Researcher: The binder covers a largely hydrophobic helical face of its target, a polyketide cyclase from Radiobacillus deserti, along with the strand edges on either side.

The target sequence is: MLIRRPVEEVFDAFVNPEITTKFWFTKSSGTLAKGKVIRWEWKMNGVWDKIFVRDLEVNRRIVIEFSDRTFMEWTFLEKPENHTFVRIEHYGFDSYNVASVNRAMDSMGNLTAVLCGLKALLEHHIRLYFIEDQNPDILVQQ

The starting design, a 68-residue minibinder, is: KKKSLRIEIEDADNDDPNTISLKTKLYDEDDETLATATLTIDLETGEGEYIANFDGKTYKFFFFFKKK

Folding the sequences together gives this model.
């Protein structure tokens, strides 16, 4: 995904919980650093996880291991006009079964929303508050 | 690489500066597409649409965002 902001700003948004909590999790135990265990909380869902920062290369790359032994890799590429291209992969679901597919489907929806929120925040200065507890029956179904 | 399920973010075409759109894919252990999803957000109205395709079925969800 292209984000029309400097790589230092985009990278800092993922590392600095003062920024990350505006578009992803709601609480963090600290700034990301290689070799650290960090606690993330999603207050709206009552969900939390301990993550391990396996790699962190300033303005270049972050690799996170989740407690379910899956991995998320973020890469940051500088582009012309001081823009940033962000690539994200979530991988390492060890088995092809219903439980693993369900976790992957949940992650797919979550990552899509997170990245859209990041682009809105950094490019448009808009903080999006997703209304998840709203009943789908109120929305128009196609 | 070990065979596993994986999610990748794909670029989505977006010609509208007031719209944010993103596409994702879920790949199975044979690198075949299991599911796709597209999220589109209208920054003016705060309206969002999530479309997912999985197991031959299409799922559509409409929702709203609050802005600050």
């Amino acid at each position: 995904m292209l984000i029309r902001r400097p790589v230092e700003e985009v990278f800092d948004a993922f590392v600095n919980p003062e920024i990350t909590t505006k578009f992803w999790f709601t609480k963090s135990s600290g700034t990301l650093a290689k070799g650290k265990v960090i606690r993330w909380e999603w207050k709206m869902n009552g969900v939390w996880d301990k993550i391990f920062v396996r790699d962190l290369e300033v303005n270049r790359r972050i690799v996170i291991e989740f407690s379910d032994r899956t991995f998320m890799e973020w890469t940051f590429l500088e582009k012309p006009e001081n823009h940033t291209f962000v690539r994200i992969e979530h991988y390492g679901f060890d088995s092809y079964n219903v439980a693993s597919v369900n976790r992957a489907m949940d992650s797919m929806g979550n990552l899509t929303a997170v990245l859209c929120g990041l682009k809105a925040l950094l490019e448009h200065h808009i903080r999006l508050y997703f209304i998840e507890d709203q009943n789908p029956d109120i929305l128009v179904q196609q | 690489k070990k065979k596993s399920l994986r999610i990748e973010i794909e670029d989505a075409d977006n010609d509208d500066p007031n719209t944010i759109s993103l596409k994702t894919k879920l790949y199975d252990e044979d690198d075949e597409t299991l599911a796709t999803a597209t999220l589109t957000i209208d920054l003016e109205t705060g309206e969002g649409e999530y479309i997912a395709n999985f197991d031959g079925k299409t799922y559509k969800f409409f929702f709203f965002f609050k802005k600050k």

How does it sit on that surface?

Modeller: Its first strand pairs with the target strand running from Ile88 to Phe93, its middle strands cover the helix around target Met108, and its last strand follows the target's C-terminal stretch. All structures and binding outcomes here are computed predictions, not assay results.

Researcher: With that as the baseline, what does Leu5Gln+Ile20Ser do to the binder?

Modeller: It becomes far less likely to bind, by the model, and has no reliable placement. Binder Leu5 normally rests against target Phe93 and Val101, and binder Ile20 against target Cys116, Lys119 and Ala120. Polar replacements probably cover these patches poorly, though either could be responsible.

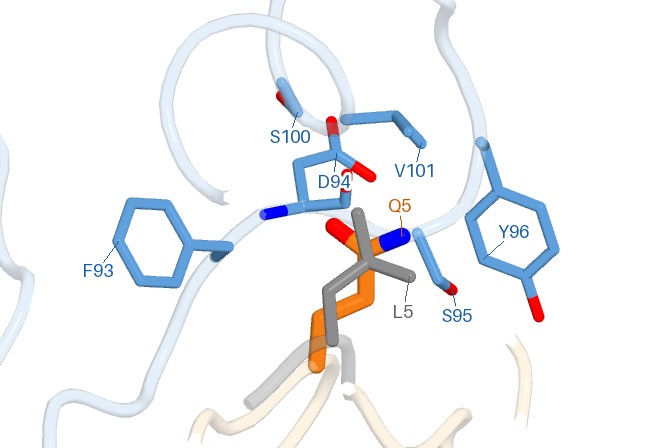
Leu5Gln near target Phe93 and Val101, with the old side chain gray, the new one orange and target residues blue. The close-ups each come from a single predicted structure, whose polar contacts are dashed; the description keeps to bonds found in a majority of the models.

Researcher: What about Phe61Lys, in the last strand?

Modeller: The model rates this more likely to bind, so it becomes the baseline. The phenylalanine has no lasting partner, whereas the lysine reaches target Asp137. A positive charge may suit this acidic neighbourhood.

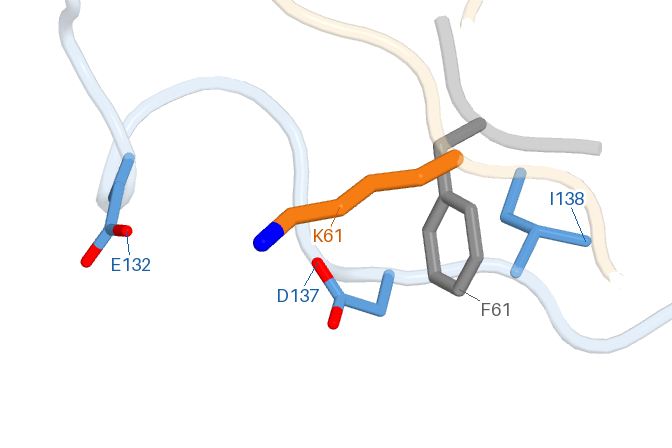
Phe61Lys beside target Glu132, Asp137 and Ile138.

Researcher: And Lys2Arg+Lys25Arg+Lys60Ile+Phe65Val?

Modeller: That design is far more likely to bind, by the model, and all four changes carry forward. Their contacts hardly differ, with the smaller Val65 still meeting target Leu128 and Phe130. Binder Lys68 gains a backbone hydrogen bond to target Arg127, but other contacts disappear, so the size of the gain is unexplained.

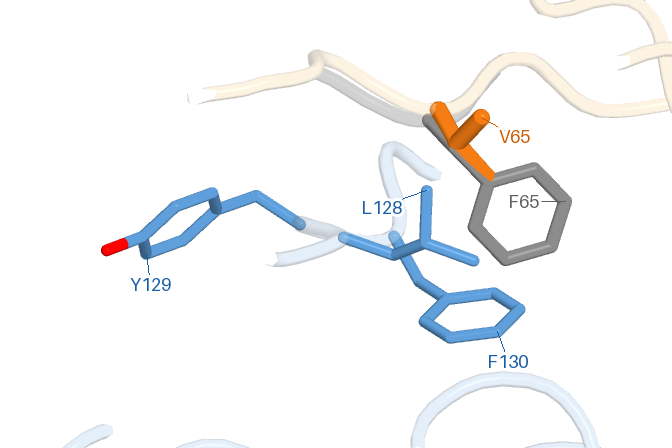
Phe65Val beside target Leu128, Tyr129 and Phe130.

Researcher: How does Glu8Arg+Phe64Pro compare?

Modeller: Binding is predicted to be less likely. Binder position 8 trades a salt bridge with target Arg87 for one with Glu89, and still has a like charge nearby. Pro64, which lacks an amide hydrogen, loses the backbone hydrogen bond to target Ile131.

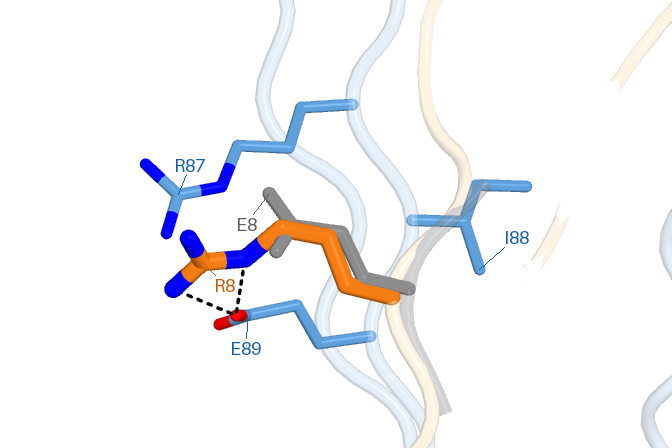
Glu8Arg beside target Arg87, Ile88 and Glu89.

Researcher: Suppose the changes are Asp11Ile+Leu26Phe+Leu43Asn+Phe63Glu.

Modeller: The model finds binding far less likely and cannot settle on a complex. In the baseline, binder Asp11 hydrogen-bonds to the backbone of target Leu2, Leu26 meets target Ala104 and Met108, Leu43 meets His124, and Phe63 meets Phe130. Lost bonding, extra bulk or misplaced polarity could each contribute.

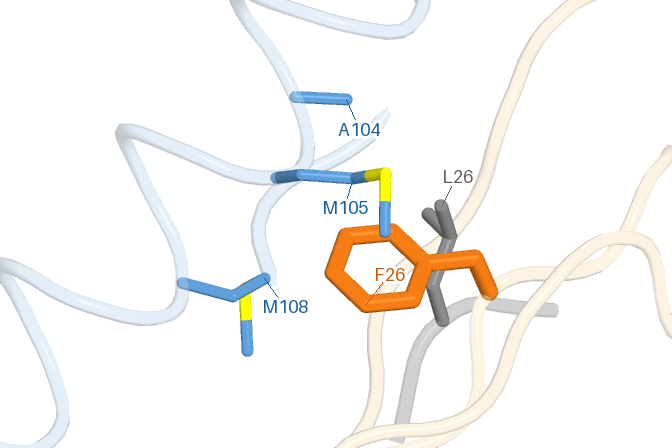
Leu26Phe near target Ala104, Met105 and Met108.

Researcher: What happens with Thr24Leu, in the second strand?

Modeller: It is less likely to bind, by the model. Leucine reaches beyond target Met108 to Leu111 and Thr112, but binder Ile9, Leu22 and Ala35 lose contacts with the helix. The larger side chain may crowd its neighbours.

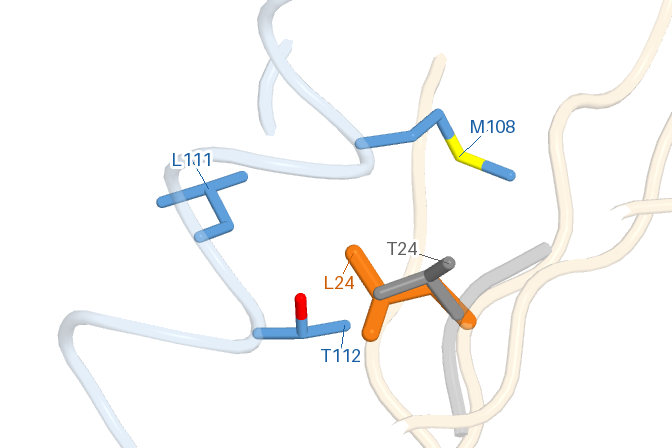
Thr24Leu beside target Met108, Leu111 and Thr112.

Researcher: And two prolines, Lys3Pro+Phe64Pro?

Modeller: The predicted likelihood of binding falls sharply. Binder Pro3 stays against target Tyr96, but its hydrogen bond goes to Ser95 instead. Pro64 loses the pairing with target Ile131 and finds no steady substitute. Disrupted strand pairing is a plausible cause, though neither proline appears alone.

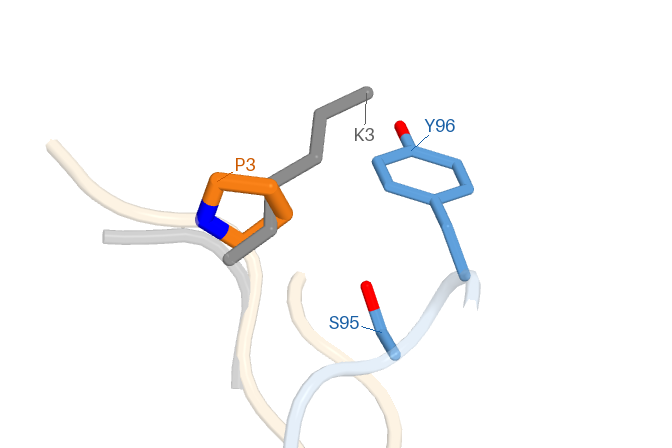
Lys3Pro beside target Ser95 and Tyr96.

Researcher: What does Lys67Met do near the binder's C-terminus?

Modeller: By the model, it makes binding less likely. Methionine keeps the contact with target Ile126 and adds Leu128, so the contacts do not account for the decline.

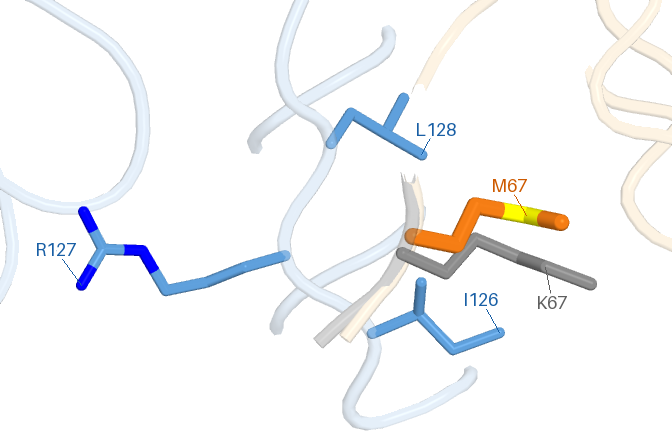
Lys67Met beside target Ile126, Arg127 and Leu128.

Researcher: What about Glu8Arg by itself?

Modeller: This is less likely to bind than the baseline, the model says. A salt bridge to target Glu89 replaces the one to Arg87, while binder Ser4, Leu5 and Asp11 lose contact with target Gly92, Val101 and Met1, respectively. Reversing the charge may shift the whole first strand.

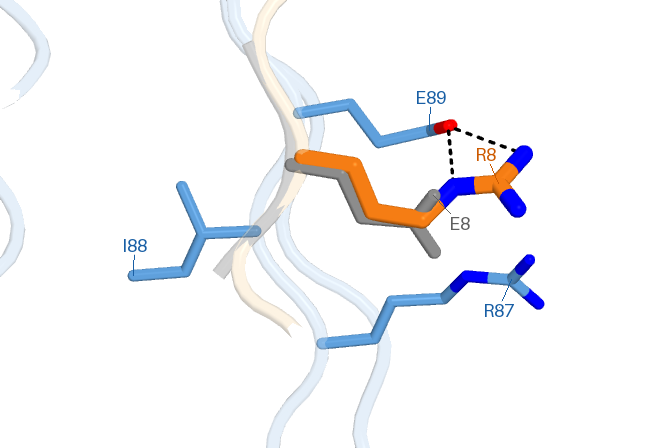
Glu8Arg beside target Arg87, Ile88 and Glu89.

Researcher: How does Leu5Lys+Arg6Ile+Ile7Leu+Ile60Phe fare?

Modeller: It comes out less likely to bind in the model. Binder positions 5, 7 and 9 lose their backbone hydrogen bonds to the target strand, and position 6 loses its salt bridge to target Glu89. Phe60 also gives up the backbone bond to target Ile138. Both edges of the interface appear to loosen.

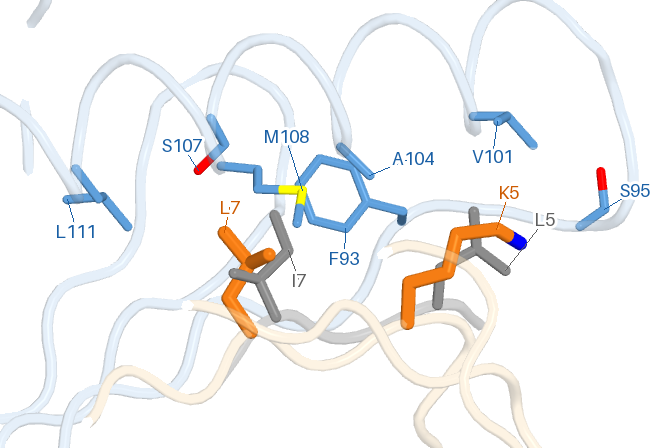
Ile7Leu and Leu5Lys near target Phe93, Val101, Ala104 and Met108.

Researcher: And Ile7Gln+Val65Leu?

Modeller: The model makes that far less likely to bind. Binder Gln7 adds hydrogen bonds to target Ser107 and the Met108 backbone but leaves Phe93 and Ala104. Leu65 keeps target Leu128 and loses Phe130. The new polar bonds may not repay the lost hydrophobic contact.

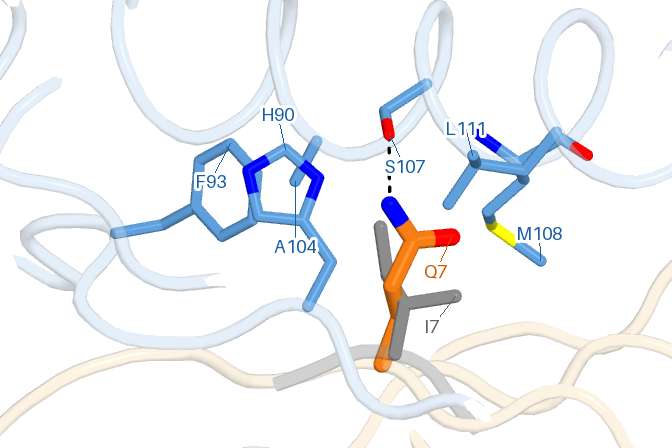
Ile7Gln near target His90, Phe93, Ser107 and Met108.

Researcher: What comes of Ser4His+Leu26Val+Lys61Leu+Phe62Tyr?

Modeller: Binding becomes less likely, by the model. His4 adds target Phe93, Val26 trades target Ala104 for Met105, and Tyr62 has no regular partner. Leu61 touches target Ile138, whereas this baseline's lysine has no steady contact. Nothing here singles out a cause.

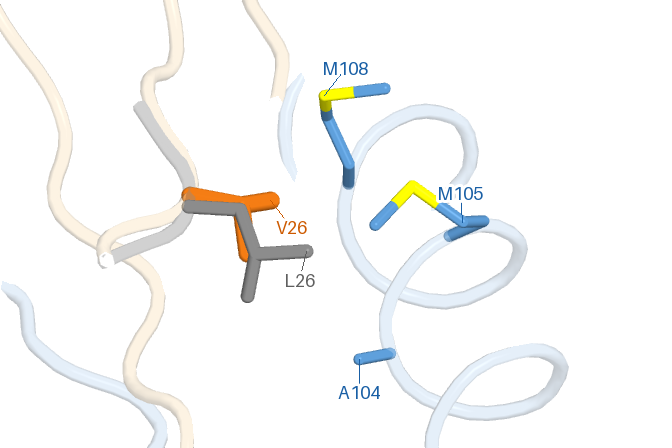
Leu26Val beside target Ala104, Met105 and Met108.

Researcher: Consider Ser4Val+Leu26Tyr+Ile41Phe+Val65Leu.

Modeller: This design is predicted to be much less likely to bind. Tyr26 and Leu65 keep their partners, Phe41 exchanges target Phe130 for Leu128, and Val4 moves from target Gly92 to Tyr91. Binder Leu5 loses its backbone bonds to target Gly92 and Phe93, suggesting that the added bulk disturbs the first strand.

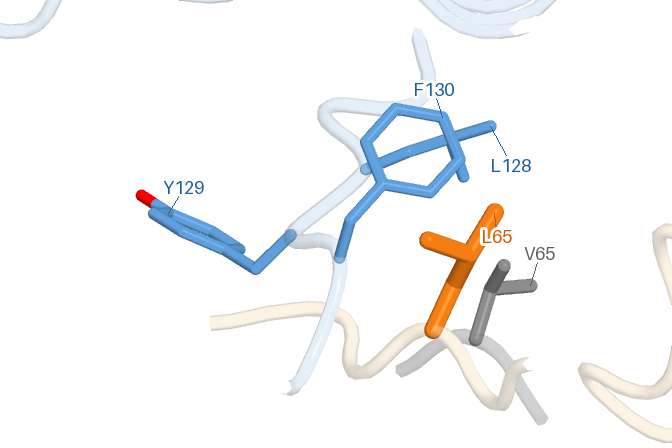
Val65Leu beside target Leu128, Tyr129 and Phe130.

Researcher: What is the effect of Phe62Arg?

Modeller: It lowers the modelled likelihood of binding. Both side chains only graze target Asp133, and arginine also brushes Ile138. Farther away, binder Asp11 loses target Met1 and Leu2, but the local contacts offer no clear explanation.

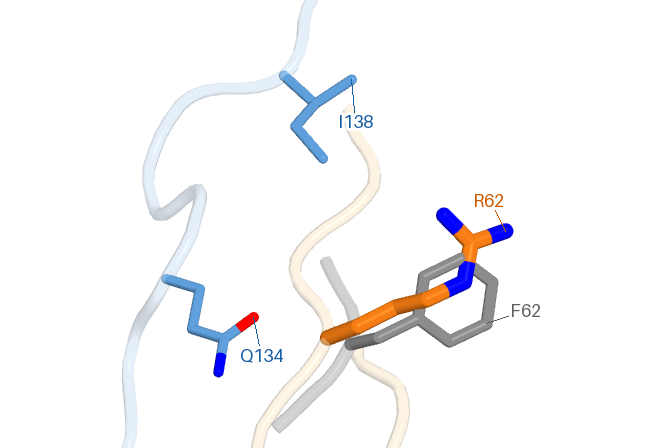
Phe62Arg near target Gln134 and Ile138.

Researcher: How about Ile7Val+Thr24Leu?

Modeller: Far less likely to bind, by the model. The shorter Val7 keeps its backbone bond to target His90 but no longer reaches Phe93 or Ser107. Leu24 again spreads onto target Leu111 and Thr112 as binder Ile9 loses target Leu111. A gap and crowding may be acting together.

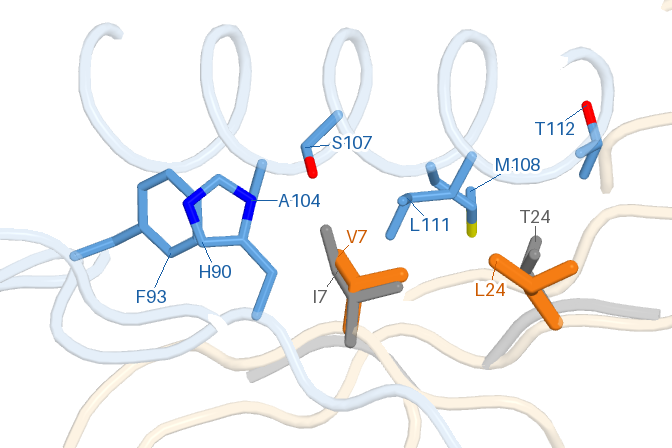
Ile7Val and Thr24Leu near target Phe93, Met108, Leu111 and Thr112.

Researcher: And Ile7Val+Thr45Lys?

Modeller: The model judges it less likely to bind. Val7 again falls short of target Phe93 and Ser107, while binder position 45, in a loop, has no stable contact either way. That points toward the valine without isolating it.

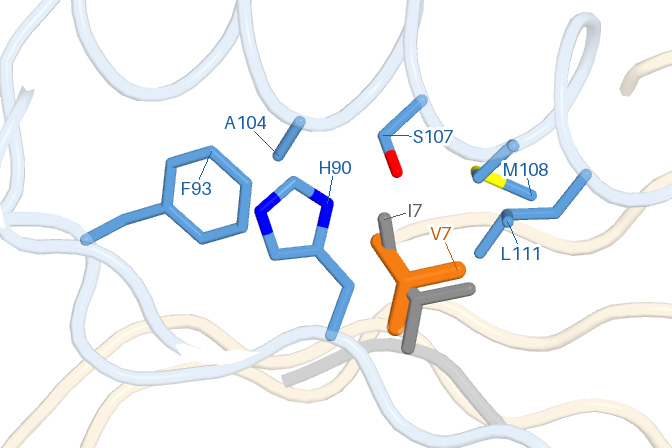
Ile7Val near target Phe93, Ala104, Ser107 and Met108.

Researcher: What does Asp11Thr+Glu29Lys+Ala35Lys+Tyr59Met give?

Modeller: Binding is far less likely, by the model, with no dependable arrangement of the chains. In the baseline, binder Asp11 hydrogen-bonds to target Leu2 and Glu29 to target Ser95, while Tyr59 skims target Ile138 and Leu139. Binder Ala35 lies against target Met105 and Met108, where a long, charged lysine may fit badly.

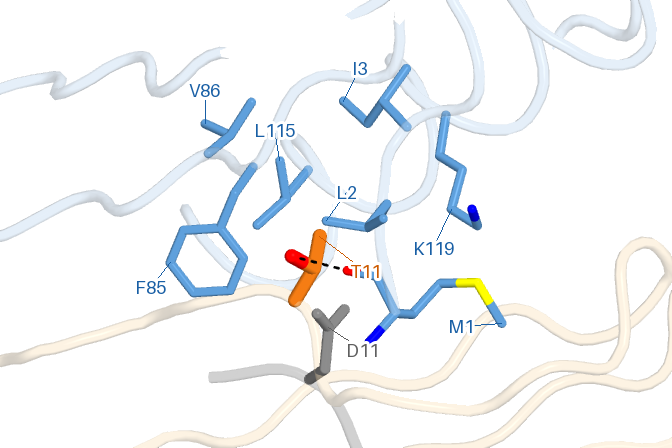
Asp11Thr near target Met1, Leu2 and Lys119.

Researcher: And Ile9Phe+Leu39Arg?

Modeller: By the model, this is more likely to bind, and it becomes the baseline. Binder Phe9 loses the backbone bond to target Ile88 but keeps its hydrophobic partners and adds Thr112. Binder Arg39 still lies along target Thr112, Ala113 and Cys116, and now hydrogen-bonds to Thr112 and the Gly109 backbone. Its long chain seems to stand in for leucine while its tip adds bonds, though the two changes' effects cannot be separated.

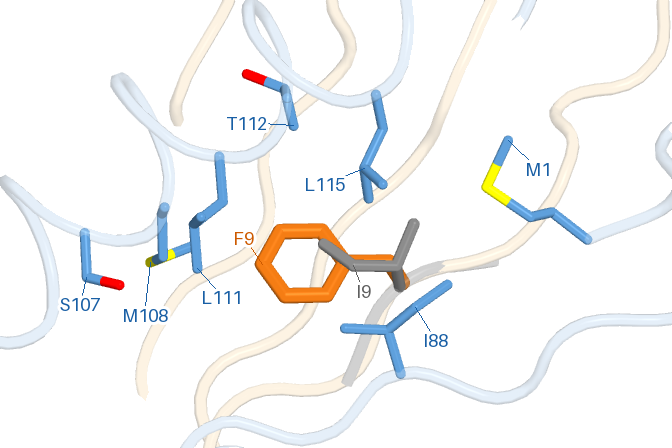
Ile9Phe near target Ile88, Leu111, Thr112 and Leu115.

Researcher: Which design is best overall?

Modeller: That one, carrying Lys2Arg+Ile9Phe+Lys25Arg+Leu39Arg+Lys60Ile+Phe61Lys+Phe65Val. The model places it confidently and finds it far more likely to bind than the start.

Its sequence is: KRKSLRIEFEDADNDDPNTISLKTRLYDEDDETLATATRTIDLETGEGEYIANFDGKTYIKFFFVKKK

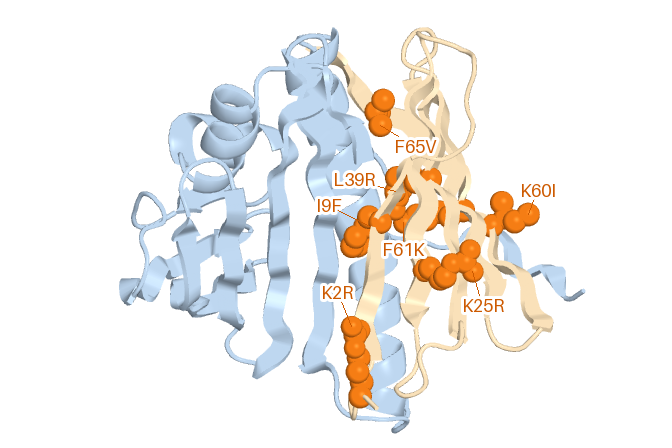
The final complex, with the target pale blue, the binder pale orange and side chains that differ from the start as orange spheres.

Researcher: So what does this target want from a binder?

Modeller: The predictions favor hydrophobic cover over the helix, flanked by strand pairing. Binder Leu5 and Ile7 fit around target Phe93, Phe9 meets target Leu111 and Leu115, and binder Ile20, Leu22 and Leu26 extend the cover. Small side chains seem to suit binder positions 24 and 35, beside target Met108. At the other edge, binder Phe63 and Val65 meet target Phe130, and positions 64, 66 and 68 supply backbone hydrogen bonds.

Charge is favored in particular places: binder Arg6 and Glu8 opposite target Glu89 and Arg87, Asp11 by target Lys119, lysine at binder position 61, and Arg39 alongside Phe9. The predictions disfavor Glu8Arg, Thr24Leu, Phe62Arg and Lys67Met individually. Less directly, they argue against proline at binder position 64 and polar replacements at 5, 7 or 20. An added contact is a poor guide unless the neighbouring ones survive.